An arginine sits amid the leucines and tyrosines of a mostly helical site on the target, a Neisseria branched-chain amino acid ABC transporter, possibly just one domain of it. The binder is a nanobody. All structures and binding effects here are computed, not measured, and may be mistaken.

Target: MNDMNDDYQTALKQLDELMVHFRSKGKASCEIAEQEDMLLIRLDTLKYLLKPTDTKAINDIRNYYNKHINHAESD

Starting nanobody: QVQLVESGGGVVQAGGSLRLSCAASGSTSSILIMAWYRQAPGNVRRLVAAIMISNGPKNYEDSVRGRFTISRDNAENTVSLQMNSLKPEDTAIYYCNVLWSDDADPSLYFSWGQGTQVTVSS

Predicted structure:
């Protein structure tokens, strides 16, 4: 089994970076702004609930992070 | 897609209790966190409670902490909100939704059900 504490700490940092990323995005409309505010609440709630043993969630966070932040390799 | 149906709302006296249920169907195996939200008249929808589906940690809005309990019944594929010591300020339409899922589909996260009305009279 992999060291879950290192993966956990990485996931917490990825959630922080995701929240900064989405907070910095421009808003096109009031409806879109509400959905983006909900996303920030969802990311913050996930960070609060996440434990080192939540390996599925940690993997999901990494995949989401790579899709939205670390996608520079796909260009 | 996940379809969500809320039930259990009603009219209750202050100090009373209600138990809300959220039935989820469809592609539910990817769901990691479920949540209850509420929207009072003239206000935005706000998070009330969230639960990690693996029977893990729970989180509550400060105003309901100690009075509300979120839980999951794996046998019935439902998430419930037990609301005790109800106050008039708990009056709202209550909604459940997926808070986090591994497919990260925005339309899944933002597709709200009709909700269930809770009215607390003094």
């Amino acid at each position: 089994m992999n060291d879950m504490n290192d993966d956990y700490q990485t996931a917490l940092k990825q959630l922080d970076e995701l929240m900064v990323h989405f907070r910095s995005k421009g808003k096109a409309s009031c409806e879109i702004a509400e959905q983006e505010d909900m996303l920030l609440i969802r990311l913050d709630t996930l960070k609060y609930l996440l434990k080192p043993t939540d390996t599925k969630a940690i993997n999901d966070i990494r995949n989401y992070y790579n899709k939205h932040i670390n996608h520079a390799e796909s260009d | 897609q996940v379809q969500l149906v809320e039930s259990g709302g009603g009219v209750v006296q202050a100090g009373g209790s209600l138990r809300l249920s959220c039935a989820a169907s469809g592609s539910t195996s990817s769901i990691l966190i479920m949540a209850w939200y509420r929207q009072a008249p003239g206000n935005v929808r706000r998070l009330v409670a969230a639960i990690m589906i693996s029977n893990g940690p729970k989180n509550y809005e400060d105003s309901v902490r100690g009075r509300f309990t979120i839980s999951r019944d794996n046998a019935e594929n439902t998430v419930s909100l037990q609301m005790n010591s109800l106050k008039p300020e708990d009056t709202a339409i209550y909604y459940c939704n997926v808070l986090w899922s591994d497919d990260a589909d925005p339309s899944l996260y933002f597709s709200w059900g009709q909700g269930t009305q809770v009215t607390v009279s003094s």

Numbering is sequential along each chain, not by an antibody scheme. Mutations are always in the binder, and each mutant is compared with the parent sequence, the best design so far.

## Mutant 1

In CDR1, Leu32 rests on target Ala57, and Ile33 on target Leu46 and Leu49. CDR3's Asp102 lies against the like-charged target Asp60. How do Leu32Asp, Ile33Leu and Asp102His affect binding?

Result: Predicted binding suffers, and no reliable pose emerges. Putting a charge into a nonpolar contact may be costly, but the three effects cannot be separated.

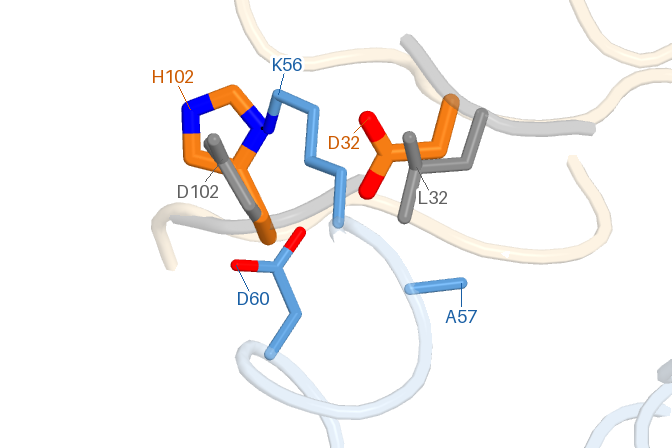
Asp102His and Leu32Asp near target Lys56, Ala57 and Asp60, with old side chains gray, new ones orange and target residues blue. The close-ups each come from a single predicted structure, whose polar contacts are dashed; only those that persist from model to model count as bonds in the text.

## Mutant 2

CDR2's Ala50 grazes target Thr45 and Leu49. Does Ala50Thr favour binding or disfavour it?

Result: The prediction strongly disfavours it, giving no dependable pose. There may be no room for a branched side chain.

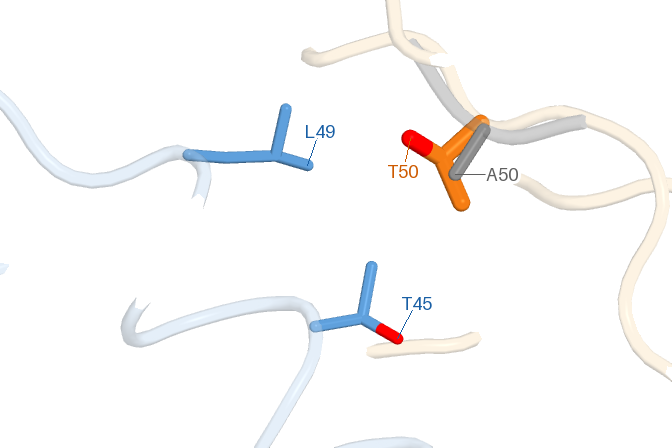
Ala50Thr beside target Thr45 and Leu49.

## Mutant 3

CDR2's Lys58 brushes target Tyr48 and Leu49. What consequence does Lys58Thr have?

Result: Predicted binding becomes stronger, and this mutant becomes the parent sequence. Threonine makes the same faint contacts, which leave the gain unexplained.

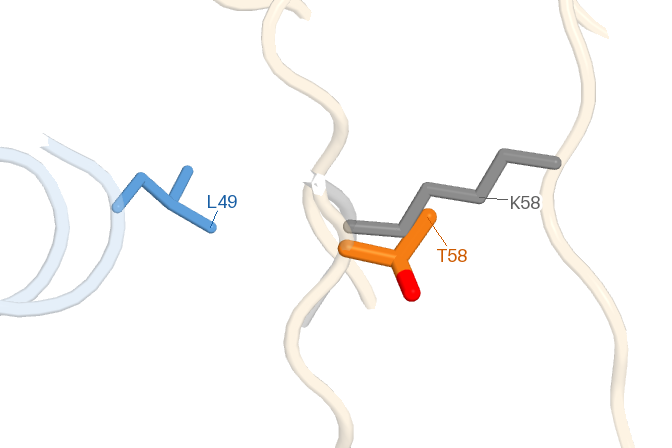
Lys58Thr near target Leu49.

## Mutant 4

Leu32 leans on target Ala57, while Thr58 skims target Tyr48 and Leu49. What is the effect of Leu32Tyr with Thr58Val?

Result: Unfavourable, as modelled. Tyr32 keeps Ala57, reaches target Lys56 and hydrogen-bonds to target Asp60, while Val58 remains peripheral. Binder Pro106 loses target Leu39, so the local gains may cost some fit elsewhere.

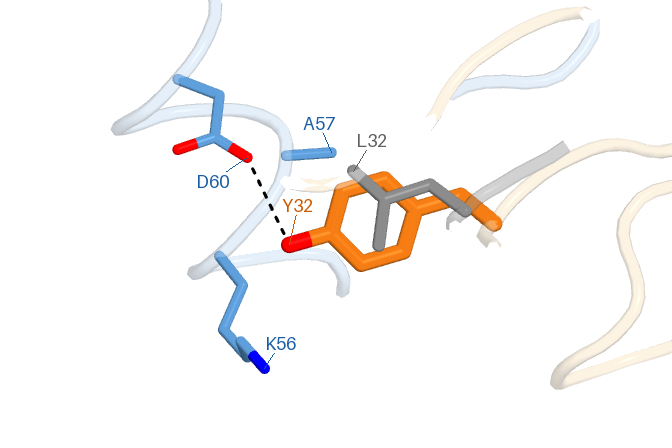
Leu32Tyr with target Lys56, Ala57 and Asp60.

## Mutant 5

Leu32 contacts target Ala57, and CDR3's Tyr109 lies on target Arg42. Do Leu32Phe and Tyr109Trp favour binding?

Result: They are predicted to disfavour it. Trp109 packs on Arg42 and adds a backbone hydrogen bond, but Phe32 finds no lasting partner. Binder Pro106 loses its own bond to Arg42, and binder Leu47 and Trp100 leave target Ile41 and Leu43, respectively. The larger rings may unsettle the packing.

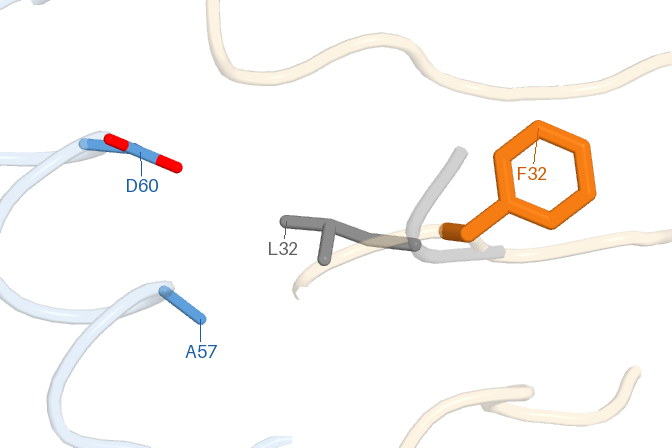
Leu32Phe near target Ala57 and Asp60.

## Mutant 6

In CDR3, Ser107 has no steady partner, and Tyr109 packs against target Arg42. What follows from Ser107Asp and Tyr109Ile?

Result: Computed binding strengthens, and both mutations are kept. Asp107 hydrogen-bonds to target Tyr64 and His68, packs on Tyr64 and forms a salt bridge with target Lys67. Ile109 makes no stable contact, so the carboxylate is the likelier contributor, though neither is tested alone.

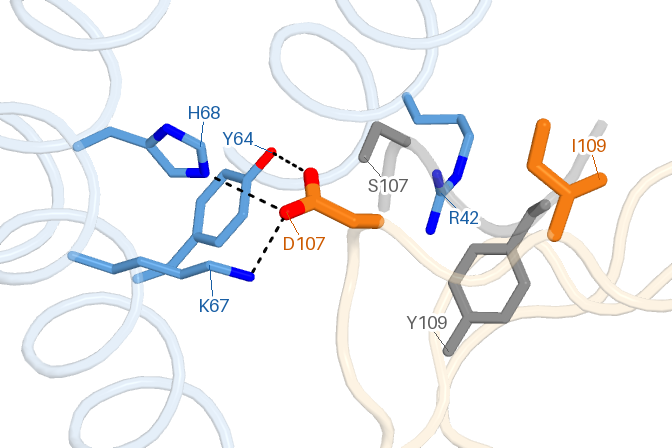
Ser107Asp and Tyr109Ile with target Arg42, Tyr64, Lys67 and His68.

## Mutant 7

Thr58 grazes target Tyr48 and Leu49, Asp102 touches target Lys56 near Asp60, and CDR3's Asp105 forms a salt bridge with target Lys67. How do Thr58Gly, Asp102Trp and Asp105Ser affect binding?

Result: Predicted binding suffers badly. Gly58 stays marginal, Trp102 trades Lys56 for packing on Asp60, and Ser105 loses the bridge. Removing two acids from beside lysines is a plausible cause.

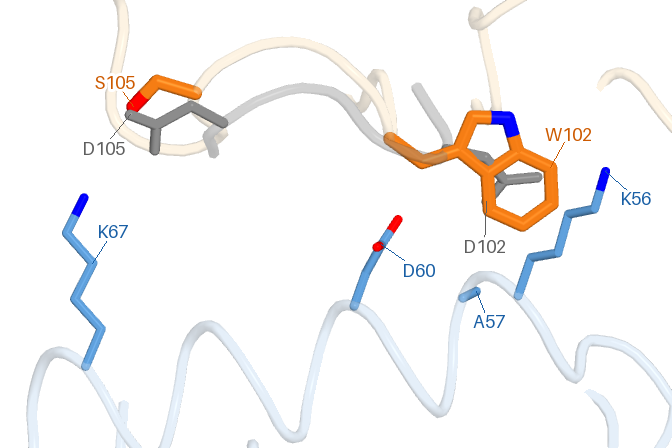
Asp102Trp and Asp105Ser with target Lys56, Asp60 and Lys67.

## Mutant 8

CDR2's Ile51 brushes target Leu49. Pro106 rests on target Tyr64 and makes a backbone hydrogen bond to target Arg42, while Asp107 engages target Tyr64, Lys67 and His68. Do Ile51Phe, Pro106Arg and Asp107Lys help or hinder?

Result: They hinder predicted binding greatly, leaving no trustworthy pose. The new positive charges would probably be repelled by Arg42 and Lys67.

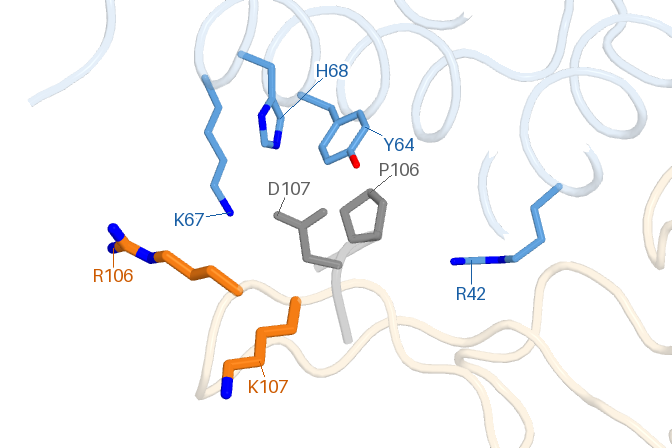
Pro106Arg and Asp107Lys laid onto the parent's pose, near target Arg42, Tyr64, Lys67 and His68.

## Mutant 9

Ala50 lightly touches target Thr45 and Leu49, and CDR2's Asn55 skims target Lys51. What consequence do Ala50Arg and Asn55Gln have?

Result: Modelled binding becomes much weaker, without a credible pose. Together with Ala50Thr, this suggests that position 50 needs to stay small.

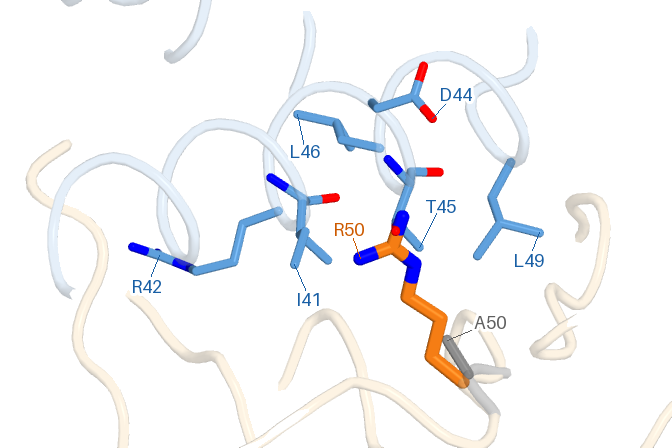
Ala50Arg laid onto the parent's pose, near target Arg42, Thr45, Leu46 and Leu49.

## Mutant 10

Leu32 now only grazes target Leu46 and Ala57. Asn55 brushes target Lys51, and Asp102 meets target Lys56 near Asp60. What is the effect of Leu32Ser, Asn55Ala and Asp102Glu?

Result: Very unfavourable in the prediction, with no convincing pose. Serine gives up nonpolar surface, and glutamate could bring its charge nearer Asp60, but both explanations are conjecture.

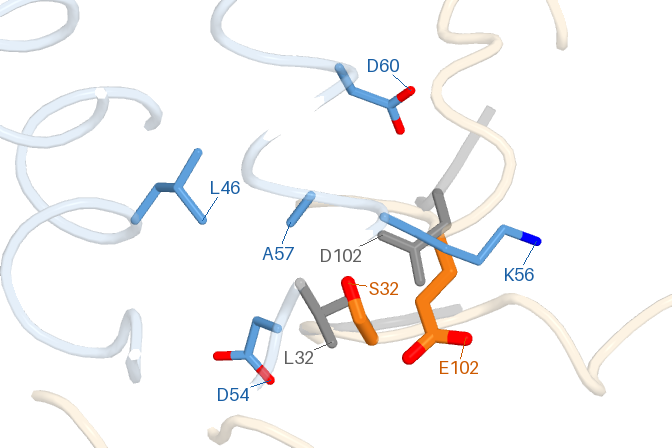
Asp102Glu and Leu32Ser laid onto the parent's pose, near target Lys56, Ala57 and Asp60.

## Mutant 11

Ile33 packs on target Leu46 and Leu49, Asn55 skims target Lys51, and Asp105 pairs with target Lys67. Do Ile33Val, Asn55Ser and Asp105Thr favour binding or disfavour it?

Result: Neither, the prediction suggests, so the parent sequence stays. Val33 keeps only Leu49, and Thr105 merely grazes Lys67. As the pose shifts, binder Met52, Ser54 and Ser55 engage target Asp54, the serines by hydrogen bonds, while binder Leu99 leaves target Arg42 and Thr45. Gains and losses may cancel.

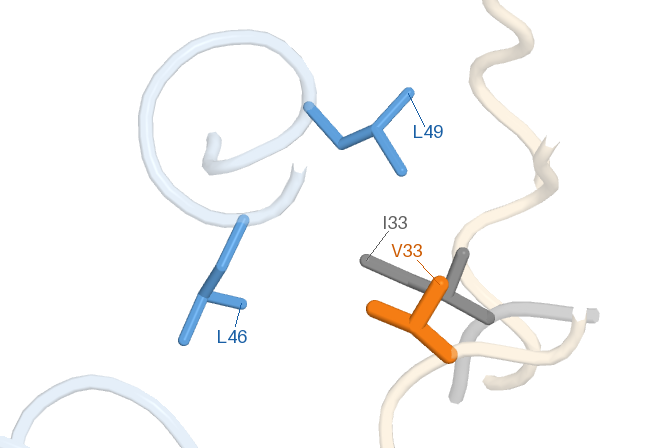
Ile33Val beside target Leu46 and Leu49.

## Mutant 12

CDR3's Leu99 packs on target Arg42 and Thr45, and its backbone hydrogen-bonds to Arg42. What does Leu99Phe do to binding?

Result: Predicted binding becomes far weaker, and no pose is reliable. A rigid ring may fit poorly against this helix.

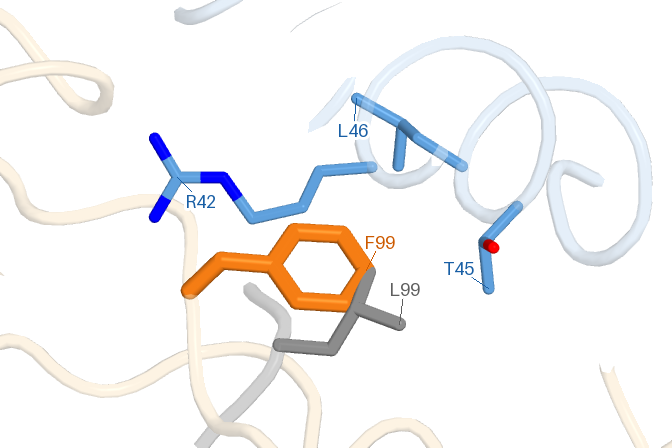
Leu99Phe with target Arg42, Thr45 and Leu46.

## Mutant 13

Ile33 rests on target Leu46 and Leu49, Asn55 brushes target Lys51, and CDR3's Leu108 has no steady partner. How do Ile33Val, Asn55Ser and Leu108Phe affect binding?

Result: Predicted binding improves, and all three enter the parent sequence. Val33 retains Leu49, Ser55 hydrogen-bonds to target Asp54, and Phe108 grazes target Arg42. Binder Met52 gains target Leu50 and Asp54, Leu32 gains target Lys56, and the like-charge encounter between Asp102 and target Asp60 eases. Unlike mutant 11, this one keeps the Asp105 bridge and Leu99's contacts, which may let the CDR2 gains count, though Phe108 could also contribute.

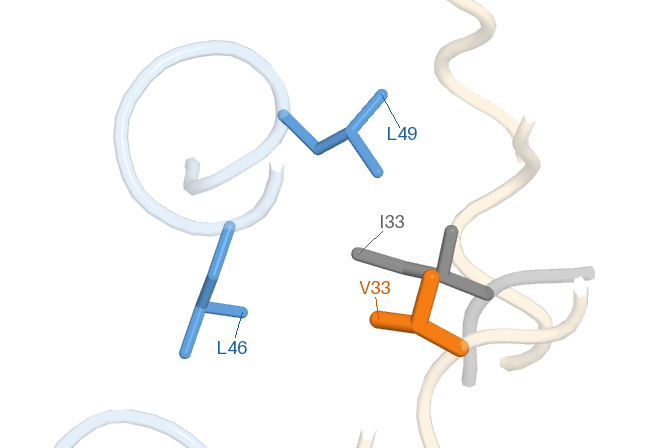
Ile33Val next to target Leu46 and Leu49.

## Mutant 14

CDR3's Ser101 just reaches target Asp60. Does Ser101Tyr favour binding?

Result: The model disfavours it. Tyr101 packs on Asp60, but the pose shifts, bringing binder Asp103 near that same acid. Despite some new contacts, binder Leu32, Leu47 and Met52 lose target Lys56, Thr45 and Leu50, respectively. The ring probably pushes the binder out of place.

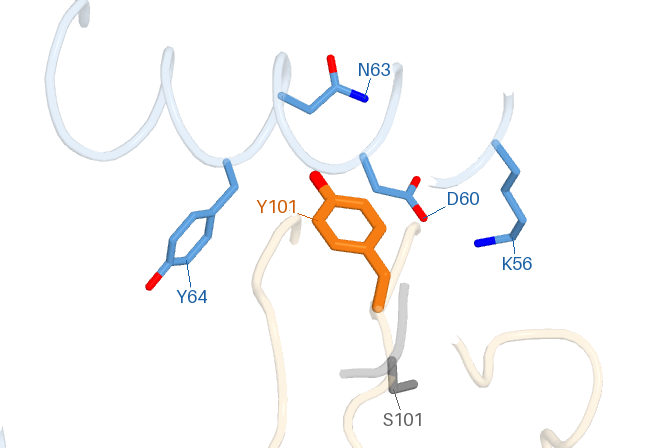
Ser101Tyr with target Lys56, Asp60, Asn63 and Tyr64.

## Mutant 15

CDR2's Pro57 packs on target Leu49 and Lys51, Leu99 holds target Arg42 and Thr45, and Ser101 grazes target Asp60. What follows from Pro57Ala, Leu99Phe and Ser101Tyr?

Result: Computed binding weakens. Ala57 hardly reaches its partners. Phe99 packs on Arg42 and target Leu46 without the backbone bond, and Tyr101 lies on Asp60 and target Tyr64. The pose shifts, with losses like those of mutant 14, suggesting a shared cause.

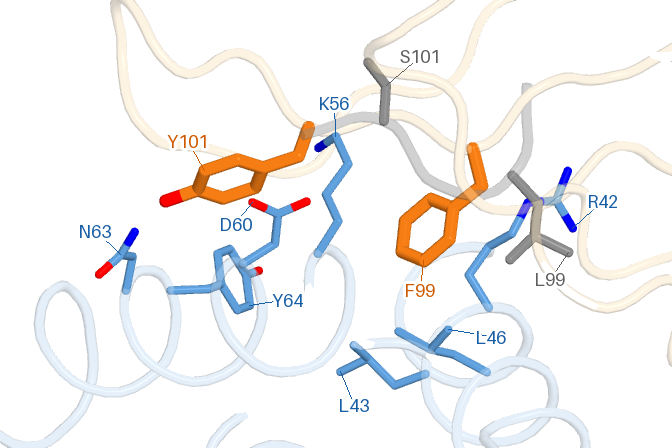
Leu99Phe and Ser101Tyr with target Arg42, Leu46, Asp60 and Tyr64.

## Mutant 16

Leu99 packs on target Arg42 and Thr45, with a backbone bond to Arg42. What is the effect of Leu99Phe alone in the present parent sequence?

Result: Predicted binding suffers, though this time a pose forms. Phe99 keeps both packing partners but loses the bond. Binder Trp100 gains target Asp60, while Asp107 loses its hydrogen bond to target Tyr64. The ring may displace CDR3.

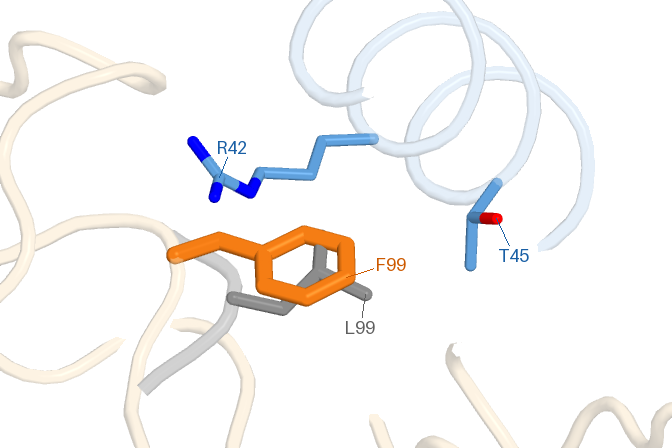
Leu99Phe against target Arg42 and Thr45.

## Mutant 17

Leu99 engages target Arg42 and Thr45, and Ser101 skims target Asp60. Do Leu99Phe and Ser101Tyr together favour binding?

Result: They disfavour it in the prediction. Phe99 meets Arg42 and target Leu46 without the backbone bond, and Tyr101 packs on Asp60. The pose shifts, binder Asp103 nears Asp60, and framework Leu47 leaves target Ile41 and Thr45. Neither ring appears to compensate for the other, even with Pro57 intact.

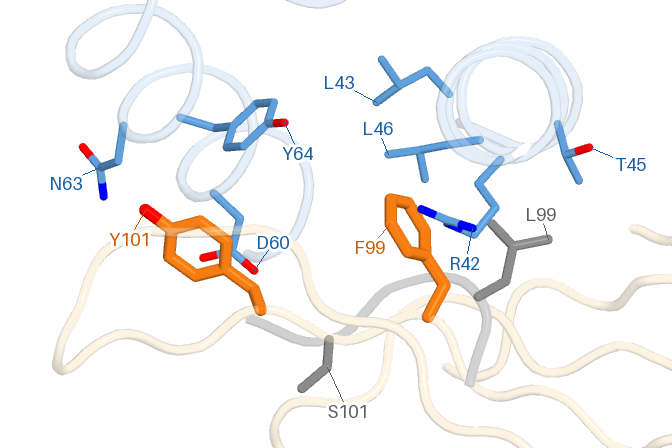
Leu99Phe and Ser101Tyr near target Arg42, Thr45, Leu46 and Asp60.

## The design and its target

Mutant 13 is the best overall, carrying Ile33Val, Asn55Ser, Lys58Thr, Ser107Asp, Leu108Phe and Tyr109Ile. It is predicted to bind far better than the starting nanobody, with moderate confidence in the interface.

Final nanobody: QVQLVESGGGVVQAGGSLRLSCAASGSTSSILVMAWYRQAPGNVRRLVAAIMISSGPTNYEDSVRGRFTISRDNAENTVSLQMNSLKPEDTAIYYCNVLWSDDADPDFIFSWGQGTQVTVSS

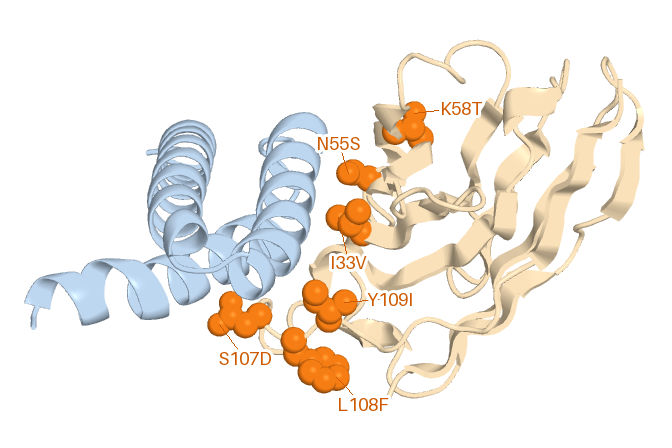
The final complex, with the target pale blue, the binder pale orange and side chains that differ from the start as orange spheres.

The predictions favour a nonpolar core. Binder Val33, Met52 and Pro57 gather around target Leu49, Trp100 covers target Leu43, Leu46 and Tyr64, and framework Tyr37 and Leu47 meet target Met38 and Ile41. Target Arg42 takes backbone hydrogen bonds from binder Leu99 and Pro106.

At the edges, they favour matched polar groups: binder aspartates at 105 and 107 facing target Tyr64, Lys67 and His68, and serines at 54 and 55 facing target Asp54. Threonine is preferred to lysine at binder position 58.

They argue against enlarging binder Ala50 or placing aromatic rings at 99 and 101. Less certainly, since those mutations come in groups, they discourage replacing Leu32 or Asp102 and putting positive charges at 106 and 107. Extra contacts appear to be of little use when they disturb the existing fit.